Interviewer: A tyrosine on a strand of the bacterial Coenzyme PQQ synthesis protein D (PqqD) lies at the heart of the site this nanobody covers.

The target sequence is: MNLNQTVIFVETVFAQKVDGEMVLLDMESENYFGLDEVGTAIWQAMQEYGTLQEVFNALLEQYAVEEEVLKKDLSDFVDKLVESGLVEVKEN

The starting nanobody is: QVQLQESGGGLVQPGGSLRLSCAASGFTFSDYPMSWVRQAPGEGREWVSVISKSGDSAYYVDSVKGRFTIARDNVKNTLYLLMDSLKSDDTAVYYCAKIPRLDIDGPKQYWGQGTQVTVSS

Folding the sequences together gives this model.
């Protein structure tokens, strides 16, 4: 993962928050996924900010977490989303 | 060995009611949000409703709001869909779906065999 990258949301993916946790539906593949509280927070930050650097900065300000831990968690989460076909990443 | 078994479908007149059930086993039911999905003849699958792990919160597609109620019993490991004011457009096979967690279950999707609902005059 490169923090200069931008997350591109797949337009067939529908997201709905249920009881504080996000549920994602890909209407084309008909796959479903649930996110926990941490994953929901990252997903919502990616919706609000443009680059992964901006997402990282916002999450770092919001949570009392070490920079290296957050970078790994964000990288792992984005990688899982890409592997599941829910997002794409683009260089700036 | 996740198993989901739907039941309660049938033939009903417009305006009628049905209650669908889904018996779940092979996983910790109360740890997962659950969903009902339907597929009409010749169509793709349509998201009908989602219920939270606790059962306290639910989402419905606009076409069924006010007519359908999703519920769950975490003691009996059973998911329900209460369908009222049924219309011909509700005719479909209804599937119970476990919503896999992205970080644990990977991309694998879990559905039952489905139960047929037919709304016909």
């Amino acid at each position: 993962m490169n923090l200069n990258q931008t997350v591109i949301f797949v337009e067939t993916v529908f997201a709905q928050k249920v009881d504080g946790e996000m549920v994602l539906l890909d209407m084309e593949s008909e796959n479903y996924f649930g996110l926990d509280e941490v994953g929901t927070a990252i997903w919502q930050a990616m919706q609000e900010y443009g680059t992964l650097q901006e997402v990282f900065n916002a999450l770092l300000e919001q949570y009392a977490v070490e920079e290296e831990v957050l970078k790994k968690d964000l990288s792992d989460f984005v990688d899982k989303l890409v592997e599941s076909g829910l997002v794409e990443v683009k260089e700036n | 060995q996740v198993q989901l078994q739907e039941s309660g479908g049938g033939l009903v007149q417009p305006g009628g009611s049905l209650r669908l059930s889904c018996a779940a086993s092979g996983f910790t039911f109360s740890d997962y949000p659950m969903s009902w999905v339907r597929q009409a003849p010749g169509e793709g699958r349509e998201w009908v409703s989602v219920i939270s792990k606790s059962g306290d919160s639910a989402y419905y597609v606009d076409s069924v709001k006010g007519r359908f109620t999703i519920a769950r019993d975490n003691v009996k490991n059973t998911l329900y869909l209460l369908m009222d004011s049924l219309k011909s457009d509700d005719t479909a096979v209804y599937y119970c779906a476990k919503i896999p967690r992205l970080d644990i279950d990977g991309p694998k999707q879990y559905w039952g065999q489905g139960t047929q609902v037919t709304v016909s005059s």

What surrounds that tyrosine?

Designer: Numbering sequentially along each chain, it is target Tyr32, and it meets the binder's CDR1, framework and CDR3. All structures and outcomes here come from comparing computed predictions, with nothing measured.

Interviewer: The first step is Gly106→Arg in the binder's CDR3, where glycine grazes target Phe33. What happens?

Designer: The modelled interaction is about as strong as before, so the starting nanobody remains the working design. Arginine finds no lasting partner, and binder Arg45 and Gln109 lose hydrogen bonds.

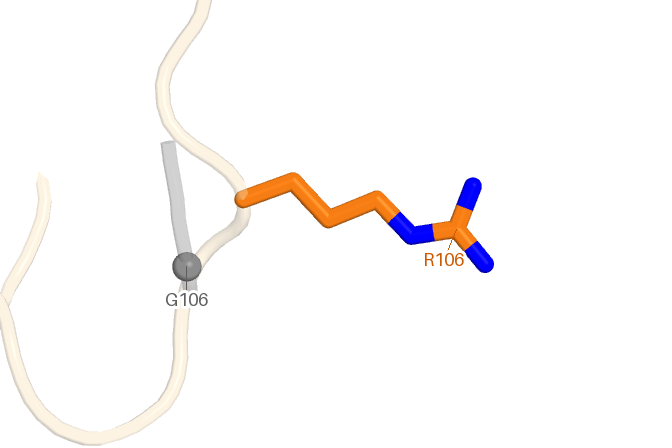
Gly106→Arg is shown with the old side chain gray and the new orange; target residues, blue in close-ups, are too distant to appear here. In every panel, a dashed line is a polar contact in that particular model; the description keeps to bonds found in a majority of the models.

Interviewer: In CDR3, Gln109 rests against target Asn31 and hydrogen-bonds to the backbone of target Tyr32. What about Gln109→Trp?

Designer: That is expected to hurt badly. No reliable pose emerges, but the bulky ring probably cannot reproduce glutamine's hydrogen bonding.

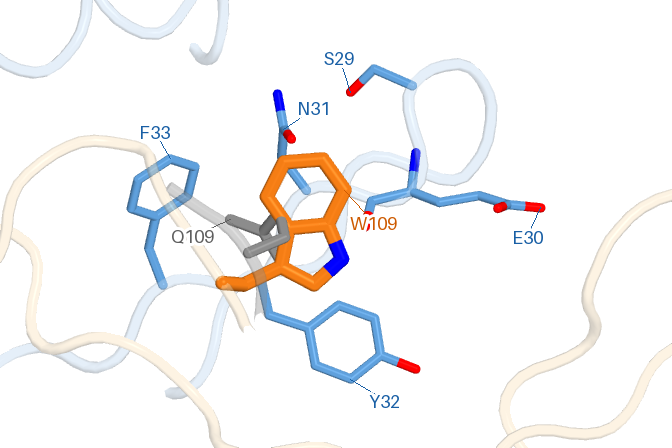
Gln109→Trp is shown beside target Glu30, Asn31 and Tyr32.

Interviewer: And Ile99→Gln, where the CDR3 isoleucine nestles against target Val23, Tyr32 and Phe33?

Designer: The modelled interaction gets weaker. The pose is uncertain, though a polar amide plausibly suits this hydrophobic patch poorly.

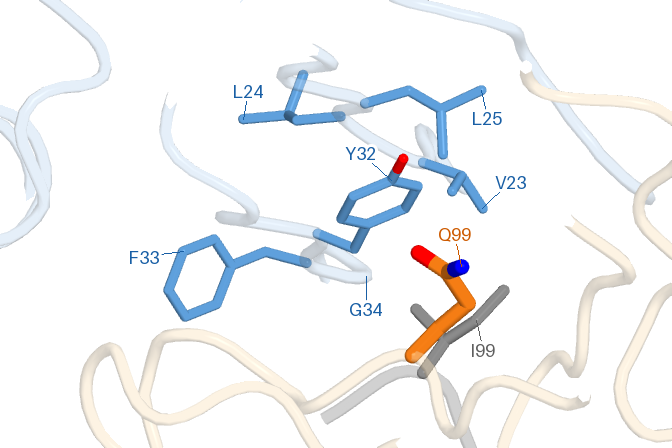
Ile99→Gln appears with target Val23, Tyr32 and Phe33.

Interviewer: Ser57 in CDR2 touches target Asp19. How does Ser57→Phe fare?

Designer: It is expected to hurt. There is no dependable pose to inspect, but a large nonpolar ring may fit badly beside a carboxylate.

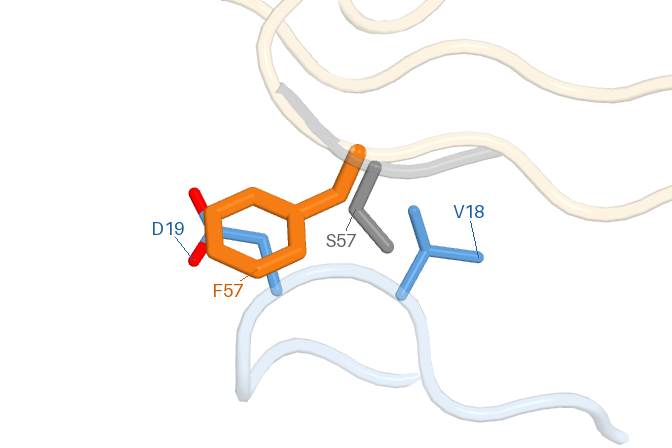
Ser57→Phe is drawn with target Val18 and Asp19.

Interviewer: What does Gln109→Asn do, shortening the binder side chain that reaches target Asn31 and Tyr32?

Designer: Predicted strength hardly moves, and glutamine stays. Asparagine hydrogen-bonds to the backbone of target Glu30 instead, binder Arg45 loses its backbone hydrogen bond there, and binder Trp111 meets target Tyr32. The gains and losses may cancel.

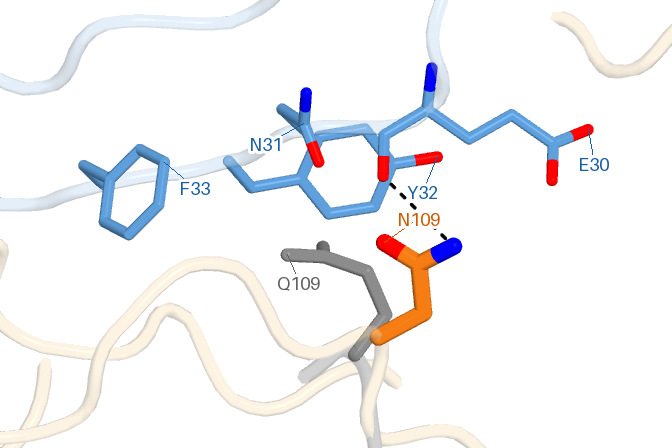
Gln109→Asn is shown with target Glu30, Asn31 and Tyr32.

Interviewer: Back beside target Asp19, what about Ser57→Tyr in CDR2?

Designer: The modelled interaction weakens, with no trustworthy pose. Both aromatic substitutions lose ground, suggesting that bulk is the trouble, with or without a hydroxyl.

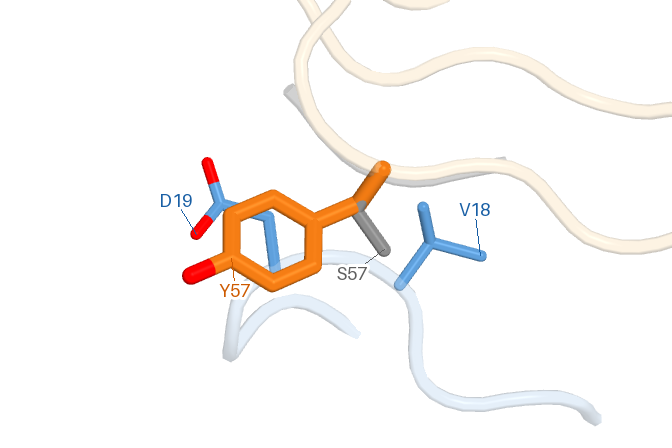
Ser57→Tyr appears beside target Val18 and Asp19.

Interviewer: And Gly106→Ala, at the CDR3 position skimming target Phe33?

Designer: The prediction is essentially level, so glycine remains. Alanine makes no stable contact, and contacts lost by binder Arg45, Trp47 and Gln109 carry no evident cost.

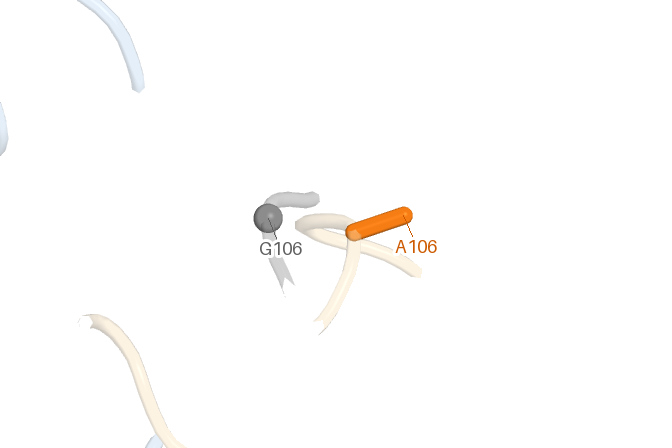
Gly106→Ala is shown with no target residue near enough to draw.

Interviewer: Pro100 in CDR3 leans on target Tyr32 and pairs with the backbone of target Gly34. What follows from Pro100→Met?

Designer: The modelled interaction gets stronger, and methionine enters the working design. It lies against target Asn31 and Phe33, keeps the Gly34 bond and adds backbone pairing with Tyr32. Binder Pro107 and Gln109 also gain backbone hydrogen bonds to target Asn31. Proline lacks a backbone NH, so replacing it probably lets the loop pair more fully with the target strand.

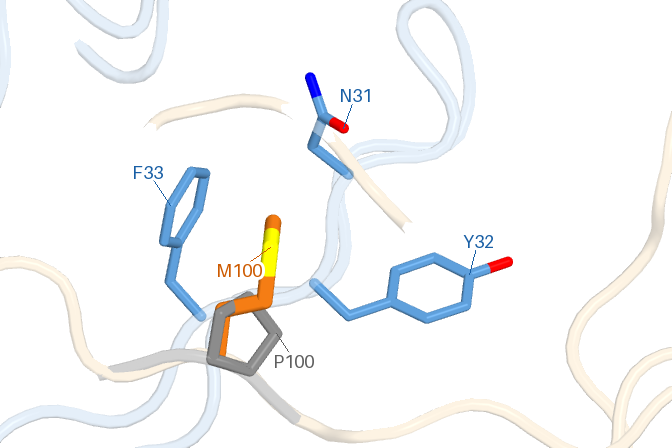
Pro100→Met is drawn with target Asn31, Tyr32 and Phe33.

Interviewer: Binder Pro33, in CDR1, has no consistent target contact. What about Pro33→Phe?

Designer: This substitution is expected to help, and it is carried forward. The ring reaches target Val18, Glu21 and Val23, likely burying nonpolar surface that proline leaves uncovered.

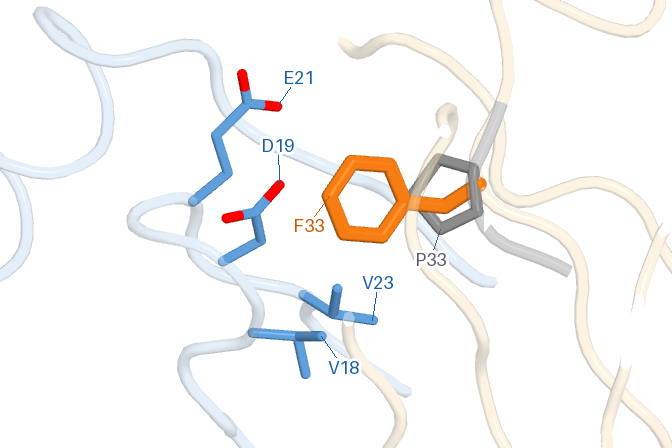
Pro33→Phe appears with target Val18, Glu21 and Val23.

Interviewer: Tyr59 in CDR2 now contacts target Phe14 and Gln16. How does Tyr59→Leu compare?

Designer: It strengthens the modelled interaction and joins the working design. Leucine touches target Gln16 and Val18, while binder Trp47 gains target Tyr32 and binder Val50 gains target Leu25. The smaller side chain may let this face settle more snugly, although binder Ser57 leaves target Asp19.

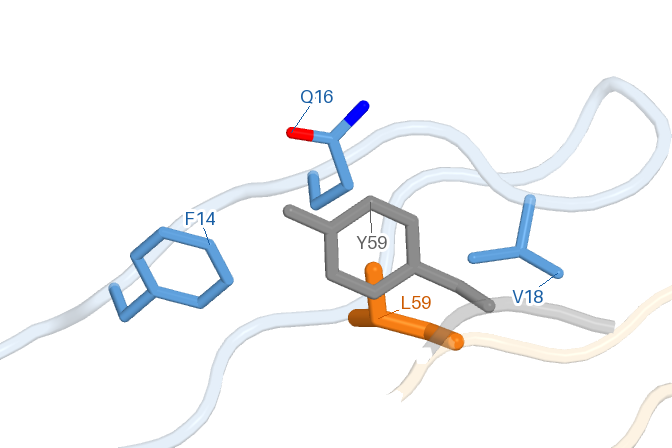
Tyr59→Leu is shown with target Phe14, Gln16 and Val18.

Interviewer: Ser52 in CDR2 sits against target Asp19. What does Ser52→Lys bring?

Designer: A much weaker modelled interaction. Lysine does form a salt bridge with Asp19, but binder Lys53 loses its own with target Glu21, and the new Trp47 and Val50 contacts disappear. Accommodating the long side chain seems to disturb the surrounding fit.

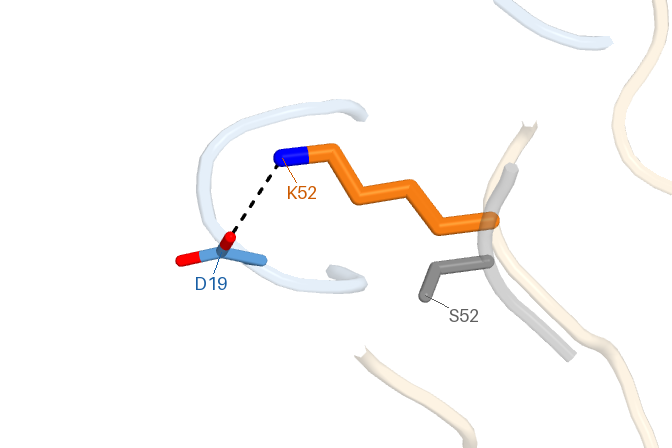
Ser52→Lys is drawn beside target Asp19.

Interviewer: Binder Gln109 now hydrogen-bonds with target Asn31 as well as Tyr32. What about Gln109→Arg?

Designer: It is expected to hurt greatly. Arginine turns to target Glu30 for a salt bridge and to the backbone of Ser29, while binder Pro107 loses its bond to target Asn31. The charge pair apparently cannot replace the original network.

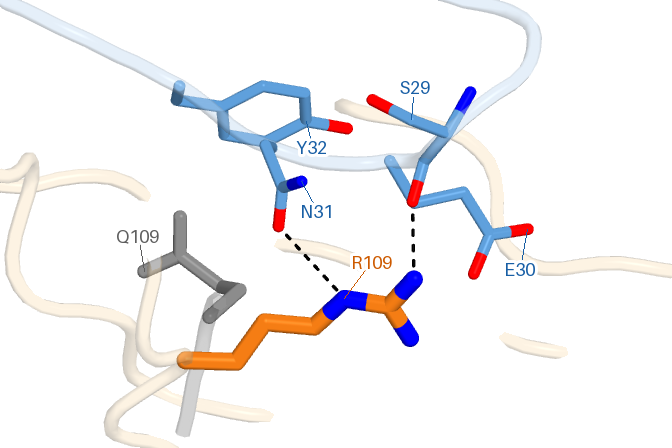
Gln109→Arg appears with target Ser29, Glu30, Asn31 and Tyr32.

Interviewer: And Gly106→Trp, where the CDR3 glycine now has no regular partner?

Designer: The modelled interaction gets weaker. Tryptophan finds no partner either. Binder Val50 loses target Leu25 and binder Ser57 regains target Asp19, but these shifts offer no clear explanation.

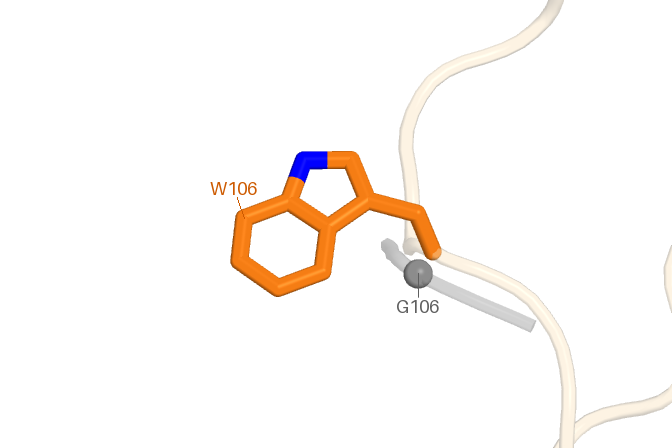
Gly106→Trp is shown with no target residue within drawing range.

Interviewer: What happens with Ser52→Thr, at the CDR2 contact with target Asp19?

Designer: Little changes in predicted strength, so serine stays. Threonine only brushes target Val18 and Asp19, and is perhaps small enough to avoid most of lysine's disruption.

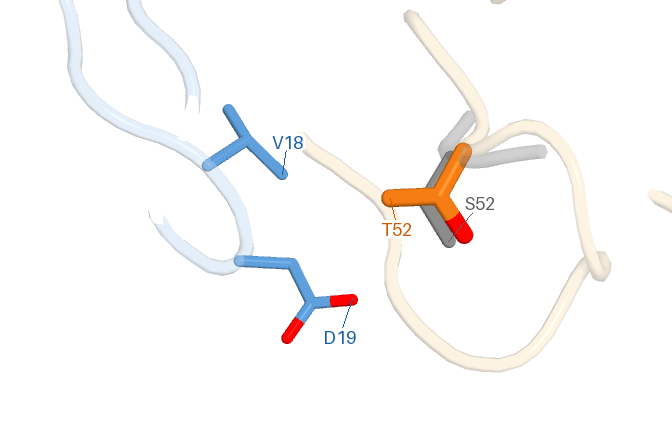
Ser52→Thr is drawn with target Val18 and Asp19.

Interviewer: Lys108 in CDR3 scarcely reaches target Asn31. How about Lys108→Tyr?

Designer: That step is expected to hurt. Tyrosine's touch on Asn31 is just as faint, so the contacts don't say why.

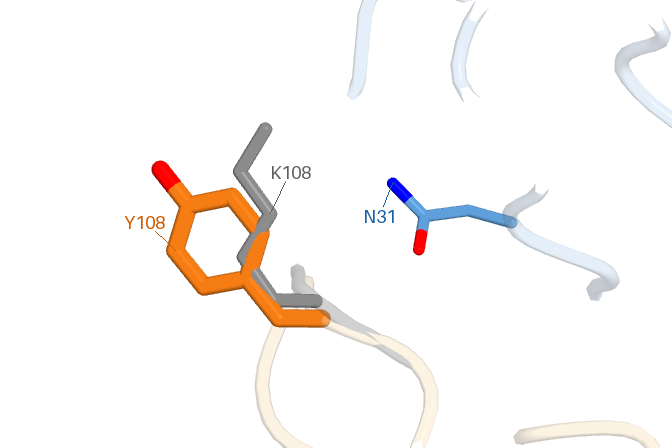
Lys108→Tyr appears beside target Asn31.

Interviewer: The binder's Phe33 covers target Val18, Glu21 and Val23. What does Phe33→Leu do?

Designer: The modelled interaction holds roughly steady, and the working design keeps phenylalanine. Leucine contacts only Val18, hinting that covering this valine matters most.

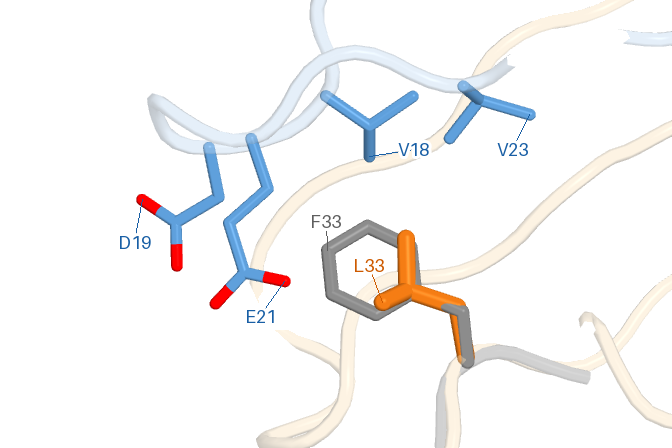
Binder Phe33→Leu is shown with target Val18, Glu21 and Val23.

Interviewer: And Gln109→Val, replacing the CDR3 glutamine bonded to target Asn31 and Tyr32?

Designer: The modelled interaction becomes far weaker. Valine merely grazes Asn31, and the hydrogen bonds from binder positions 109 and 107 vanish. Binder Asp103 gains a backbone hydrogen bond to target Lys80, but that apparently cannot offset losing the amide.

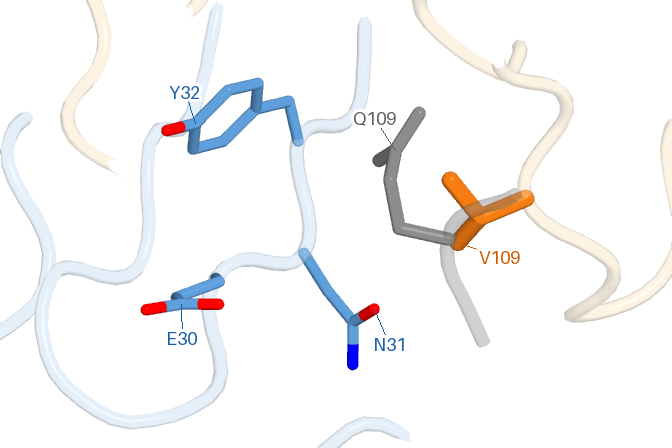
Gln109→Val is drawn with target Glu30, Asn31 and Tyr32.

Interviewer: Which design comes out best overall?

Designer: The one carrying Pro33→Phe/Tyr59→Leu/Pro100→Met. Its interface is confidently predicted, and its modelled interaction is much stronger than the starting nanobody's.

Its sequence is: QVQLQESGGGLVQPGGSLRLSCAASGFTFSDYFMSWVRQAPGEGREWVSVISKSGDSALYVDSVKGRFTIARDNVKNTLYLLMDSLKSDDTAVYYCAKIMRLDIDGPKQYWGQGTQVTVSS

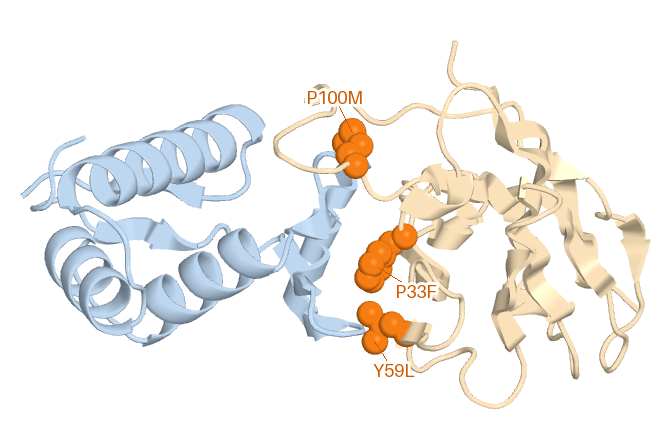
The whole final complex shows the target in pale blue and the binder in pale orange, with the Pro33→Phe/Tyr59→Leu/Pro100→Met side chains as orange spheres.

Interviewer: So what does this target want from a binder?

Designer: The predictions favor a CDR3 that hydrogen-bonds along the target strand from Asn31 to Gly34, with hydrophobic side chains around it. Binder Met100 supplies both a backbone NH and packing, Ile99 covers target Val23, Tyr32 and Phe33, and Leu102 reaches the target helix at Phe77, Lys80 and Leu81. Binder position 109 does best with an amide: glutamine, or asparagine when compared in the starting design.

Elsewhere on the binder, they favor phenylalanine or leucine at 33 and leucine at 59, both against target Val18, with small residues at 52 and 57. Framework Trp47 lies on target Phe14, Leu25 and Tyr32, while binder Arg45 and Lys53 form salt bridges with target Glu30 and Glu21, respectively.

The predictions argue against glutamine at 99, lysine at 52, the aromatics tried at 57, 106 and 108, and tryptophan, arginine or valine at 109. A new salt bridge looks like a poor trade here when it costs existing hydrogen bonds or packing.